Mutating a minibinder against orotate phosphoribosyltransferase

The target was orotate phosphoribosyltransferase from Bacteriovoracales.

Target sequence: MSIANEVAKILLEIGCVQVKPKDPFTYASGLKGPIYCDNRKVLSHVKERNIIIDAFVKLIQEKNLEFDQLAGLATAGIPHAAFIASKLDLPMIYIRDKAKGHGKGNQVEGDFIPGQKVLLIEDLVNQGSSLEKAVQGAVDAGLNVVGCLSIVDYEMAKSRDILKKLNLDLFSLTNFSHLADTACVLGKIGKDEVELLRAWQKDPAGWHESL

Starting binder, 63 residues: QSEEQEEENRRFMEIFPEILAELIKEAKRSSGKARRKILEQIGKAIENFEEFLAEVLRRARKQ

All structures and binding effects given here were computed rather than measured, so however plausible, they remain predictions.

Round 1. When R61A was introduced into the starting binder, predicted binding stayed about the same. Neither arginine nor alanine at this helix 2 position made a lasting contact with the target. Elsewhere, binder E26 gained a salt bridge to target K9, while binder E14 lost its hydrogen bonds to target S2 and N5. The starting design remained the current lead.

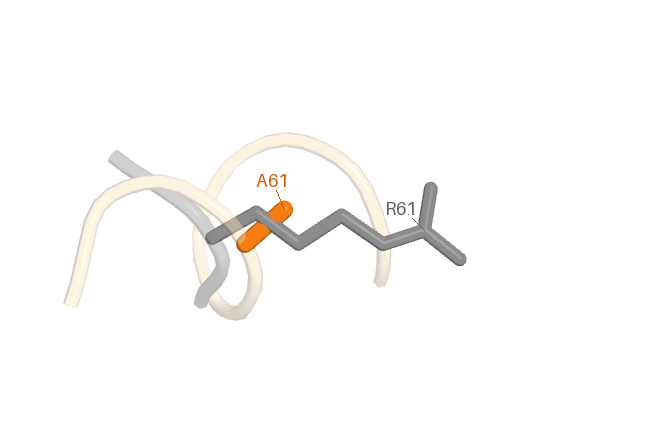
R61A, with no target residue near enough to draw; close-ups show the old side chain in gray, the new one in orange and target residues in blue. Only one of the repeated predictions is pictured each time, with dashes for its possible hydrogen bonds; the discussion ignores those that don't recur across predictions.

Round 2. Given E8R/N9D/I15V, all in helix 1, the variant was expected to surpass the current lead. Binder E8 had paired with target R198 but sat near the like charge of D181. R8 instead paired with target E195 and lay against R198, despite their shared charge. The smaller V15 kept target N5 and T182 and traded V185 for D181, while binder position 9 stayed out of contact. Binder E18 gained hydrogen bonds to target S2 and binder F12 reached K191, although binder E14 lost its hydrogen bonds and E22 its salt bridge. No mutation could be credited alone, and all three were carried forward.

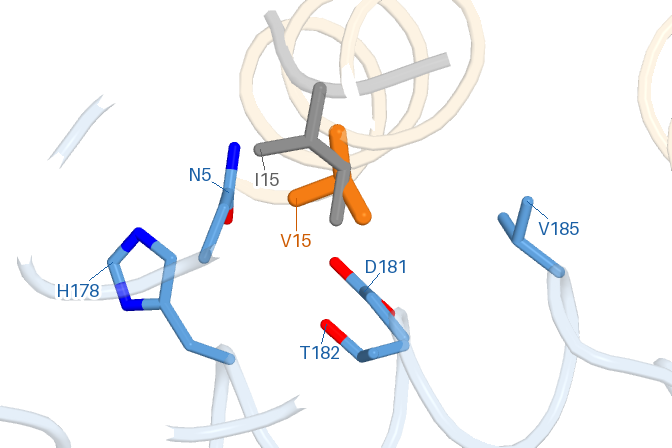
I15V near target N5, H178, D181, T182 and V185.

Round 3. With F12V/E26L/N48F included, the binder was predicted to underperform the current lead. The ring of binder F12 had covered target D181, C184, V185 and K191, whereas valine reached only D181. L26 gave up the salt bridge to target K9. In helix 2, F48 rested on target C184 and V185 but could not replace the asparagine's hydrogen bonds to the backbone of C184 and I189. The binder shifted on the target, and any of these losses may have contributed.

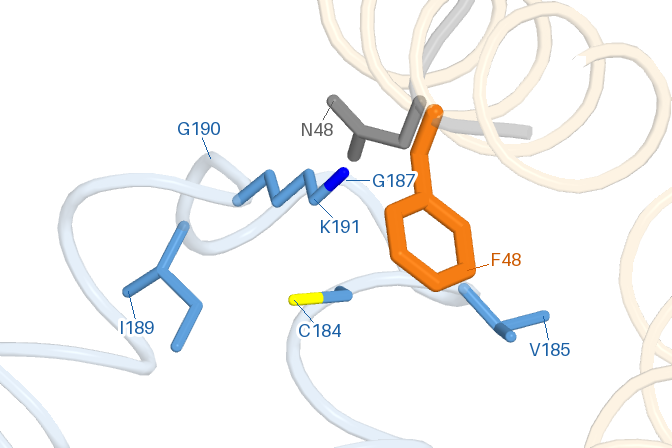
N48F beside target C184, V185, I189 and G190.

Round 4. Our model estimated that F12Y/E22V/Q41A greatly diminished binding. The variant could not be placed reliably, leaving only the old contacts as a guide. Tyrosine added a hydroxyl to the ring lying on target C184 and V185. Valine shortened a side chain that had reached target M1 and K9, and alanine removed the amide through which binder Q41 bonded to the backbone of target L186. Their effects could not be separated.

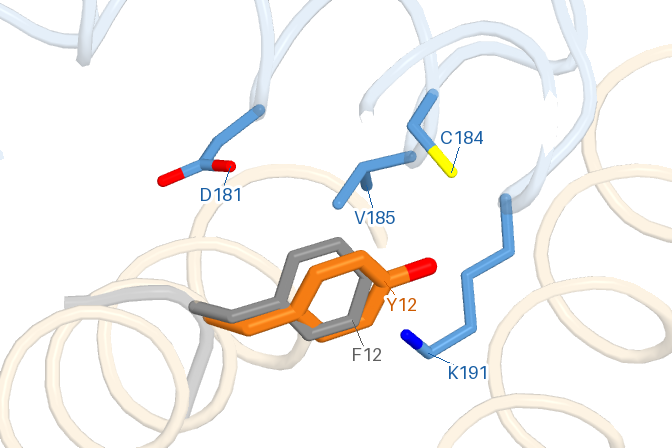
F12Y among target D181, C184, V185 and K191.

Round 5. The computed binding verdict on I19S/A45R was much worse, and no dependable binding arrangement emerged. Binder I19 had nestled against target K9, T182, V185 and L186, and binder A45 had touched V185 from helix 2. Serine probably supplied too little nonpolar surface for this patch, while arginine may have been too large and charged to fit beside it.

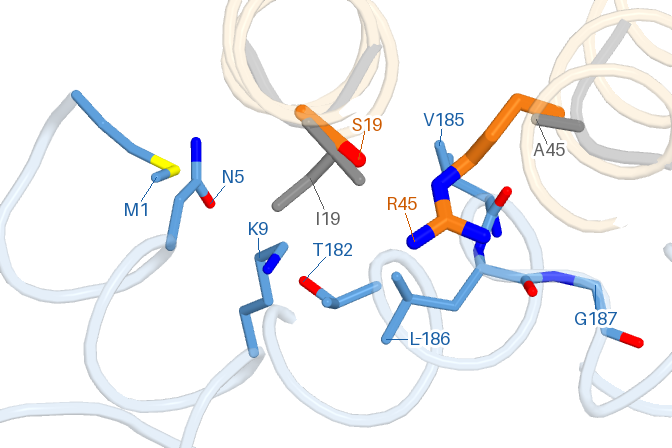
I19S/A45R overlaid on the earlier design's position, near target K9, T182, V185 and L186.

Round 6. When I19L was introduced alone, predicted binding weakened sharply and the binder's placement became uncertain. Leucine matches isoleucine in size and is similarly hydrophobic, but it branches one carbon farther from the backbone. This suggested that the surface around target T182, V185 and L186 depended on isoleucine's particular shape.

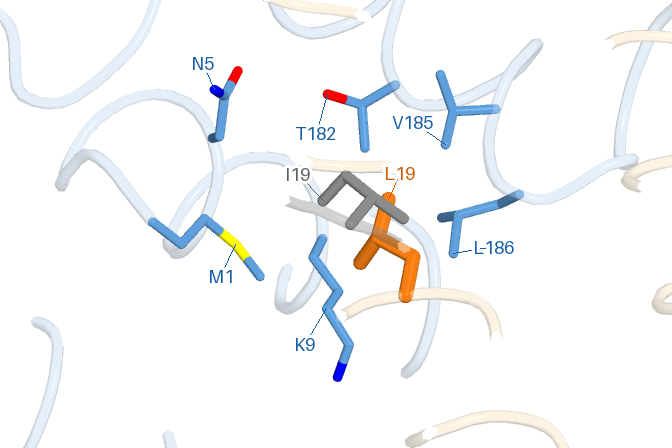
I19L facing target K9, T182, V185 and L186.

Round 7. Given F12Y/I19Q/E51W, the variant was expected to fall far short of the current lead. No trustworthy complex was obtained. Both binder residues 12 and 19 had packed against target V185, and both became more polar, while tryptophan added bulk where binder E51 had only grazed target K191. After round 6, losing isoleucine seemed a sufficient explanation, though the other mutations may have added to it.

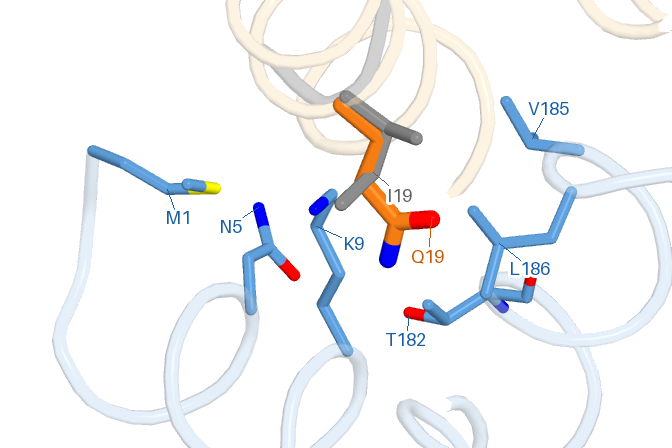
I19Q overlaid on the earlier design's position, near target K9, T182, V185 and L186.

Round 8. With E14Y/L23D included, the binder was predicted to trail the current lead badly, and its position was unresolved. Binder E14 had only brushed target N5, whereas binder L23 had rested on target L186. Aspartate replaced that leucine pairing with a charge beside a nonpolar side chain. This seemed the likelier cause, but it was not tested alone.

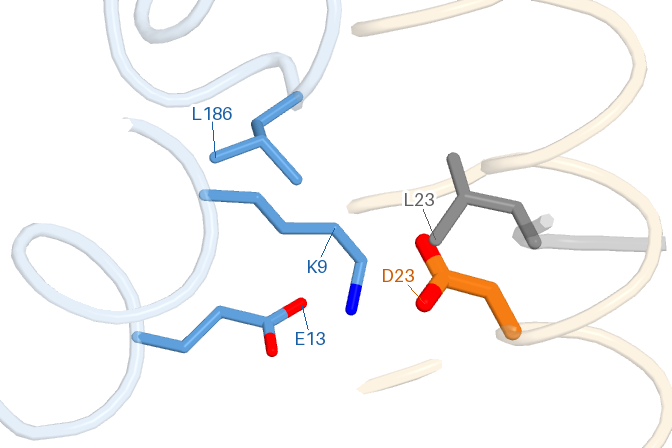
L23D near target K9, E13 and L186.

Round 9. Our model estimated that V15K/E18P severely diminished binding, with no credible placement on the target. Binder V15 had fitted against target N5, D181 and T182, where lysine may have been too long. Binder E18 had touched target M1 and hydrogen-bonded to S2 and N5. Proline could not make those bonds and may also have distorted helix 1.

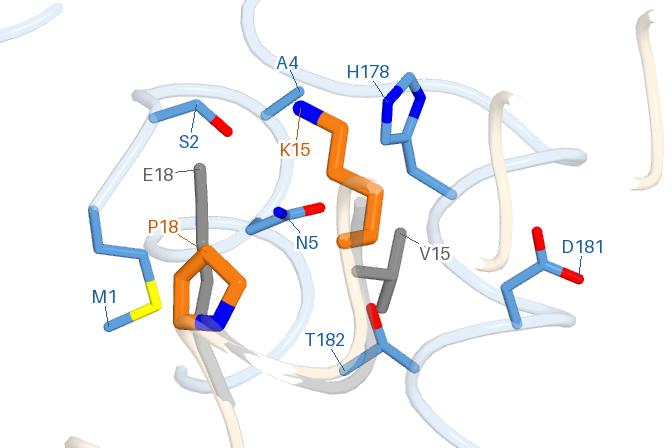
V15K/E18P overlaid on the earlier design's position, near target M1, S2, N5, D181 and T182.

Round 10. The computed binding verdict on P17S was much improved. Neither residue made a sustained target contact, and the only change noted at the interface was that binder V15 moved from target N5 to V185. The contacts therefore explained little. Proline lacks the backbone NH needed for regular helical hydrogen bonding, so serine may have let helix 1 present its neighboring side chains better. This variant became the current lead.

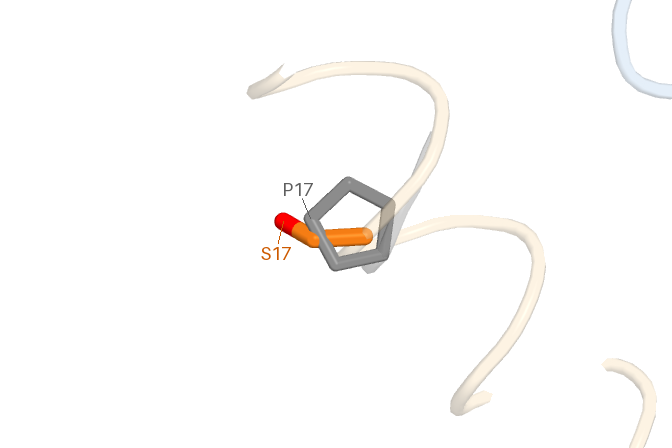
P17S, with no target residue within drawing range.

Round 11. When E14L/K44R/E51F was introduced, predicted binding hardly changed. Binder L14, like the glutamate before it, only skimmed target N5. R44 kept the lysine's contact with target G187 and added a hydrogen bond to its backbone. F51 lay on target K191 and extended to D192, and binder N48 also came against K191. These additions at the edge of the site brought no net gain, and the mutations were not kept.

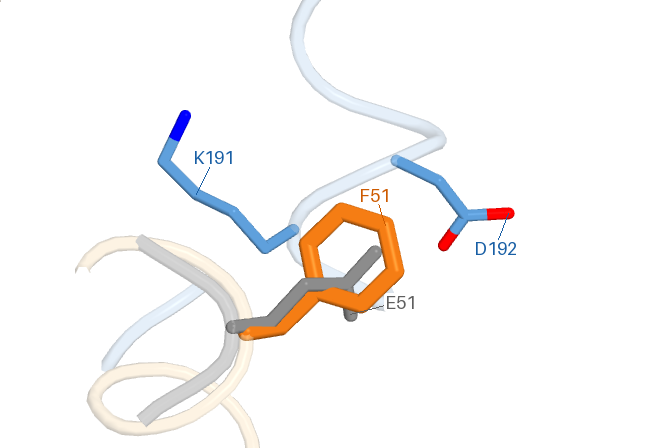
E51F next to target K191 and D192.

Round 12. Given R11F/A45E/E51I, the variant was expected to rank well below the current lead, and it lacked a reliable binding position. Binder R11 had lain along target S177 and H178 and formed a salt bridge with D181, which phenylalanine could not do. Glutamate put extra bulk and a charge where binder A45 had met target V185, and isoleucine replaced the glutamate beside target K191. Crowding at position 45 was one possible cause.

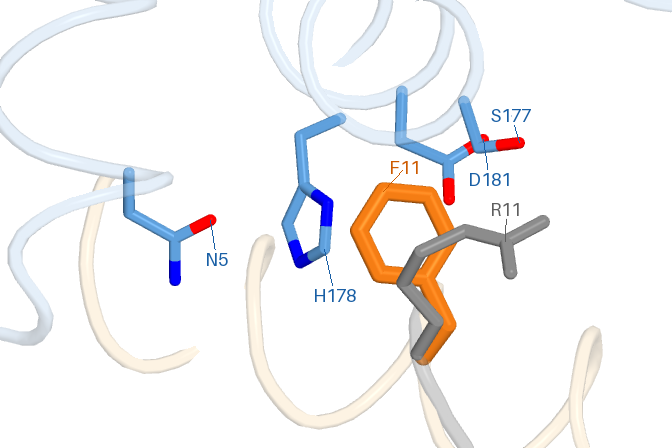
R11F overlaid on the earlier design's position, near target S177, H178 and D181.

Round 13. With R8K/R11N/E22K included, the binder was predicted to perform far worse than the current lead. Binder K8 lost the arginine's packing against target R198 and sat near the positive charges of both R198 and K202. The short N11 gave up target S177 and H178 and scarcely reached D181. K22 still touched target M1 and K9, but now set lysine beside lysine. Binder Q41 also lost its hydrogen bond to target L186. Reduced packing and charge repulsion plausibly acted together.

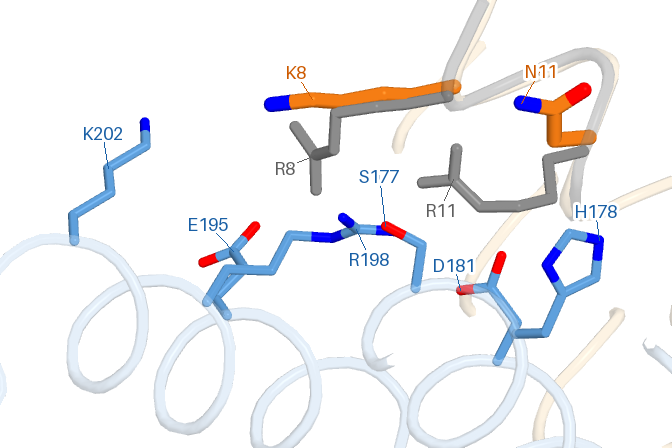
R8K/R11N alongside target S177, H178, D181, R198 and K202.

Round 14. Our model estimated that Q41Y/F52D, both in helix 2, strongly diminished binding. Binder Y41 hydrogen-bonded to the backbone of target V185, L186 and G187 but lost the glutamine's packing on L186. D52 stayed against target K191 and added a salt bridge. Meanwhile, binder F12 lost target D181, C184 and V185, and binder F49 moved onto the latter two. The new polar bonds apparently did not make up for this rearranged packing.

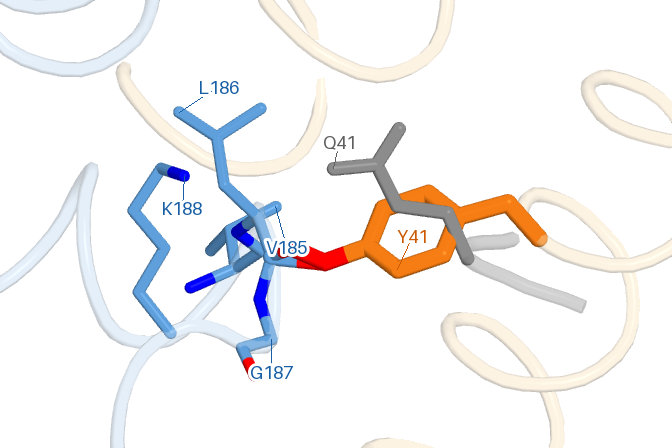
Q41Y by target V185, L186, G187 and K188.

Round 15. The computed binding verdict on R11M was steady. Methionine preserved the arginine's packing on target S177 and H178 but lost the salt bridge to D181, and binder V15 slipped off target V185. This suggested that a long, flexible side chain mattered more here than charge, consistent with the phenylalanine and asparagine variants, although those had carried other mutations. The current lead kept R11.

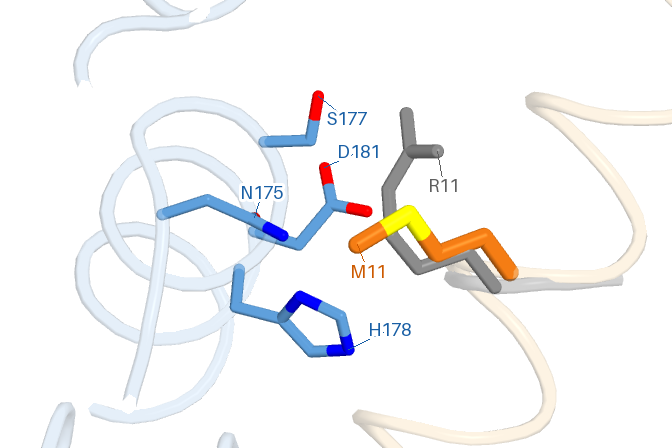
R11M against target S177, H178 and D181.

Round 16. When F16Y/E18M was introduced, predicted binding fell steeply and no convincing complex remained. Binder F16 had packed against target V185, where an added hydroxyl may have lacked room or a partner. Methionine removed the carboxylate that binder E18 had used to hydrogen-bond to target S2 and N5. Either change could have been responsible.

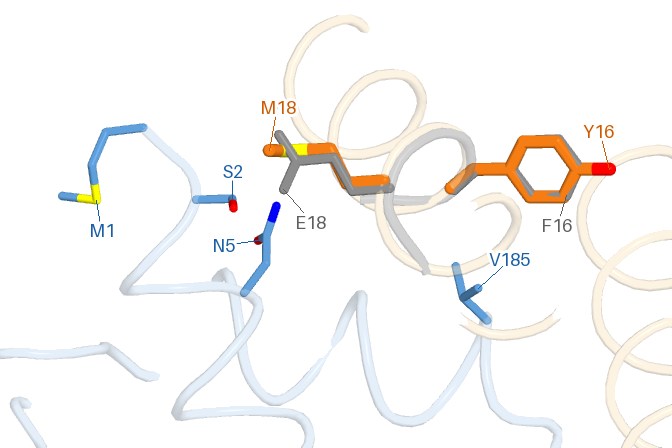
F16Y/E18M near target M1, S2, N5 and V185.

Round 17. Given E4L/A45V, the variant was expected to fall a long way behind the current lead. Binder position 4 was out of contact before and after. V45 still touched target V185, and binder N48 gained a hydrogen bond to that residue's backbone, but binder I19 and E22 both lost target K9. The larger valine may have wedged helix 1 away from the target, though a contribution from E4L could not be excluded.

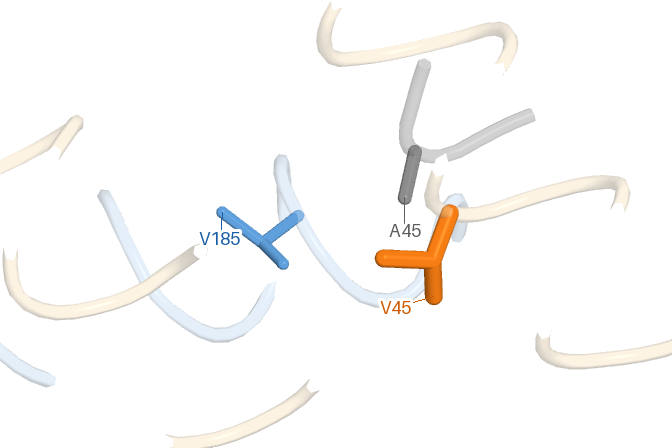
A45V opposite target V185.

Round 18. With A45G/E51V included, the binder was predicted to outbind the current lead. Glycine removed the methyl that had pressed on target V185, leaving only light contact with C184 and V185. V51 kept the glutamate's packing on target K191, and binder L23 came back against target L186. Less bulk at position 45 may have allowed closer seating, in keeping with the arginine, glutamate and valine variants there, but neither mutation was tested alone. Both were carried forward.

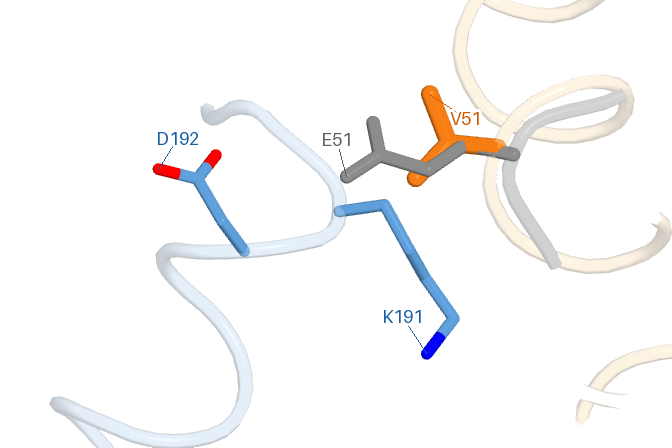
E51V beside target K191 and D192.

The round 18 design was the best overall. It carried E8R/N9D/I15V/P17S/A45G/E51V, had a confidently modelled interface and was predicted to bind far better than the starting binder.

Final binder: QSEEQEERDRRFMEVFSEILAELIKEAKRSSGKARRKILEQIGKGIENFEVFLAEVLRRARKQ

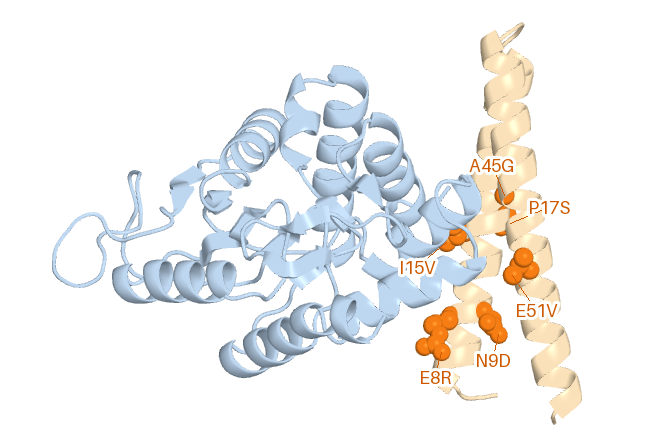
The final complex, with the target in pale blue, the binder in pale orange and side chains that differ from the start as orange spheres.

The predictions favored closely fitted nonpolar side chains over target T182, C184, V185 and L186. On the binder, this meant phenylalanine at 12 and 16, valine at 15, leucine at 23 and especially isoleucine at 19, where even leucine was poorly tolerated. They also favored a proline-free helix 1 and a very small residue at 45, facing target V185.

Around this patch, the favored designs kept hydrogen-bonding side chains: binder E18 for target S2 and N5, Q41 for the backbone of L186, and N48 for the backbone of C184, I189 and K191. Binder position 11 suited a long side chain along target S177 and H178, with or without charge. In the final model, binder E26 paired with target K9, while binder V51, F52 and E55 surrounded target K191.

The predictions argued against polar or charged replacements in the nonpolar patch, extra bulk at binder position 45, and new polar bonds gained at the expense of F12's packing. Most of these preferences came from combined mutations, so the clearest were those tested singly: keeping I19, replacing P17 with serine, and tolerating methionine at 11.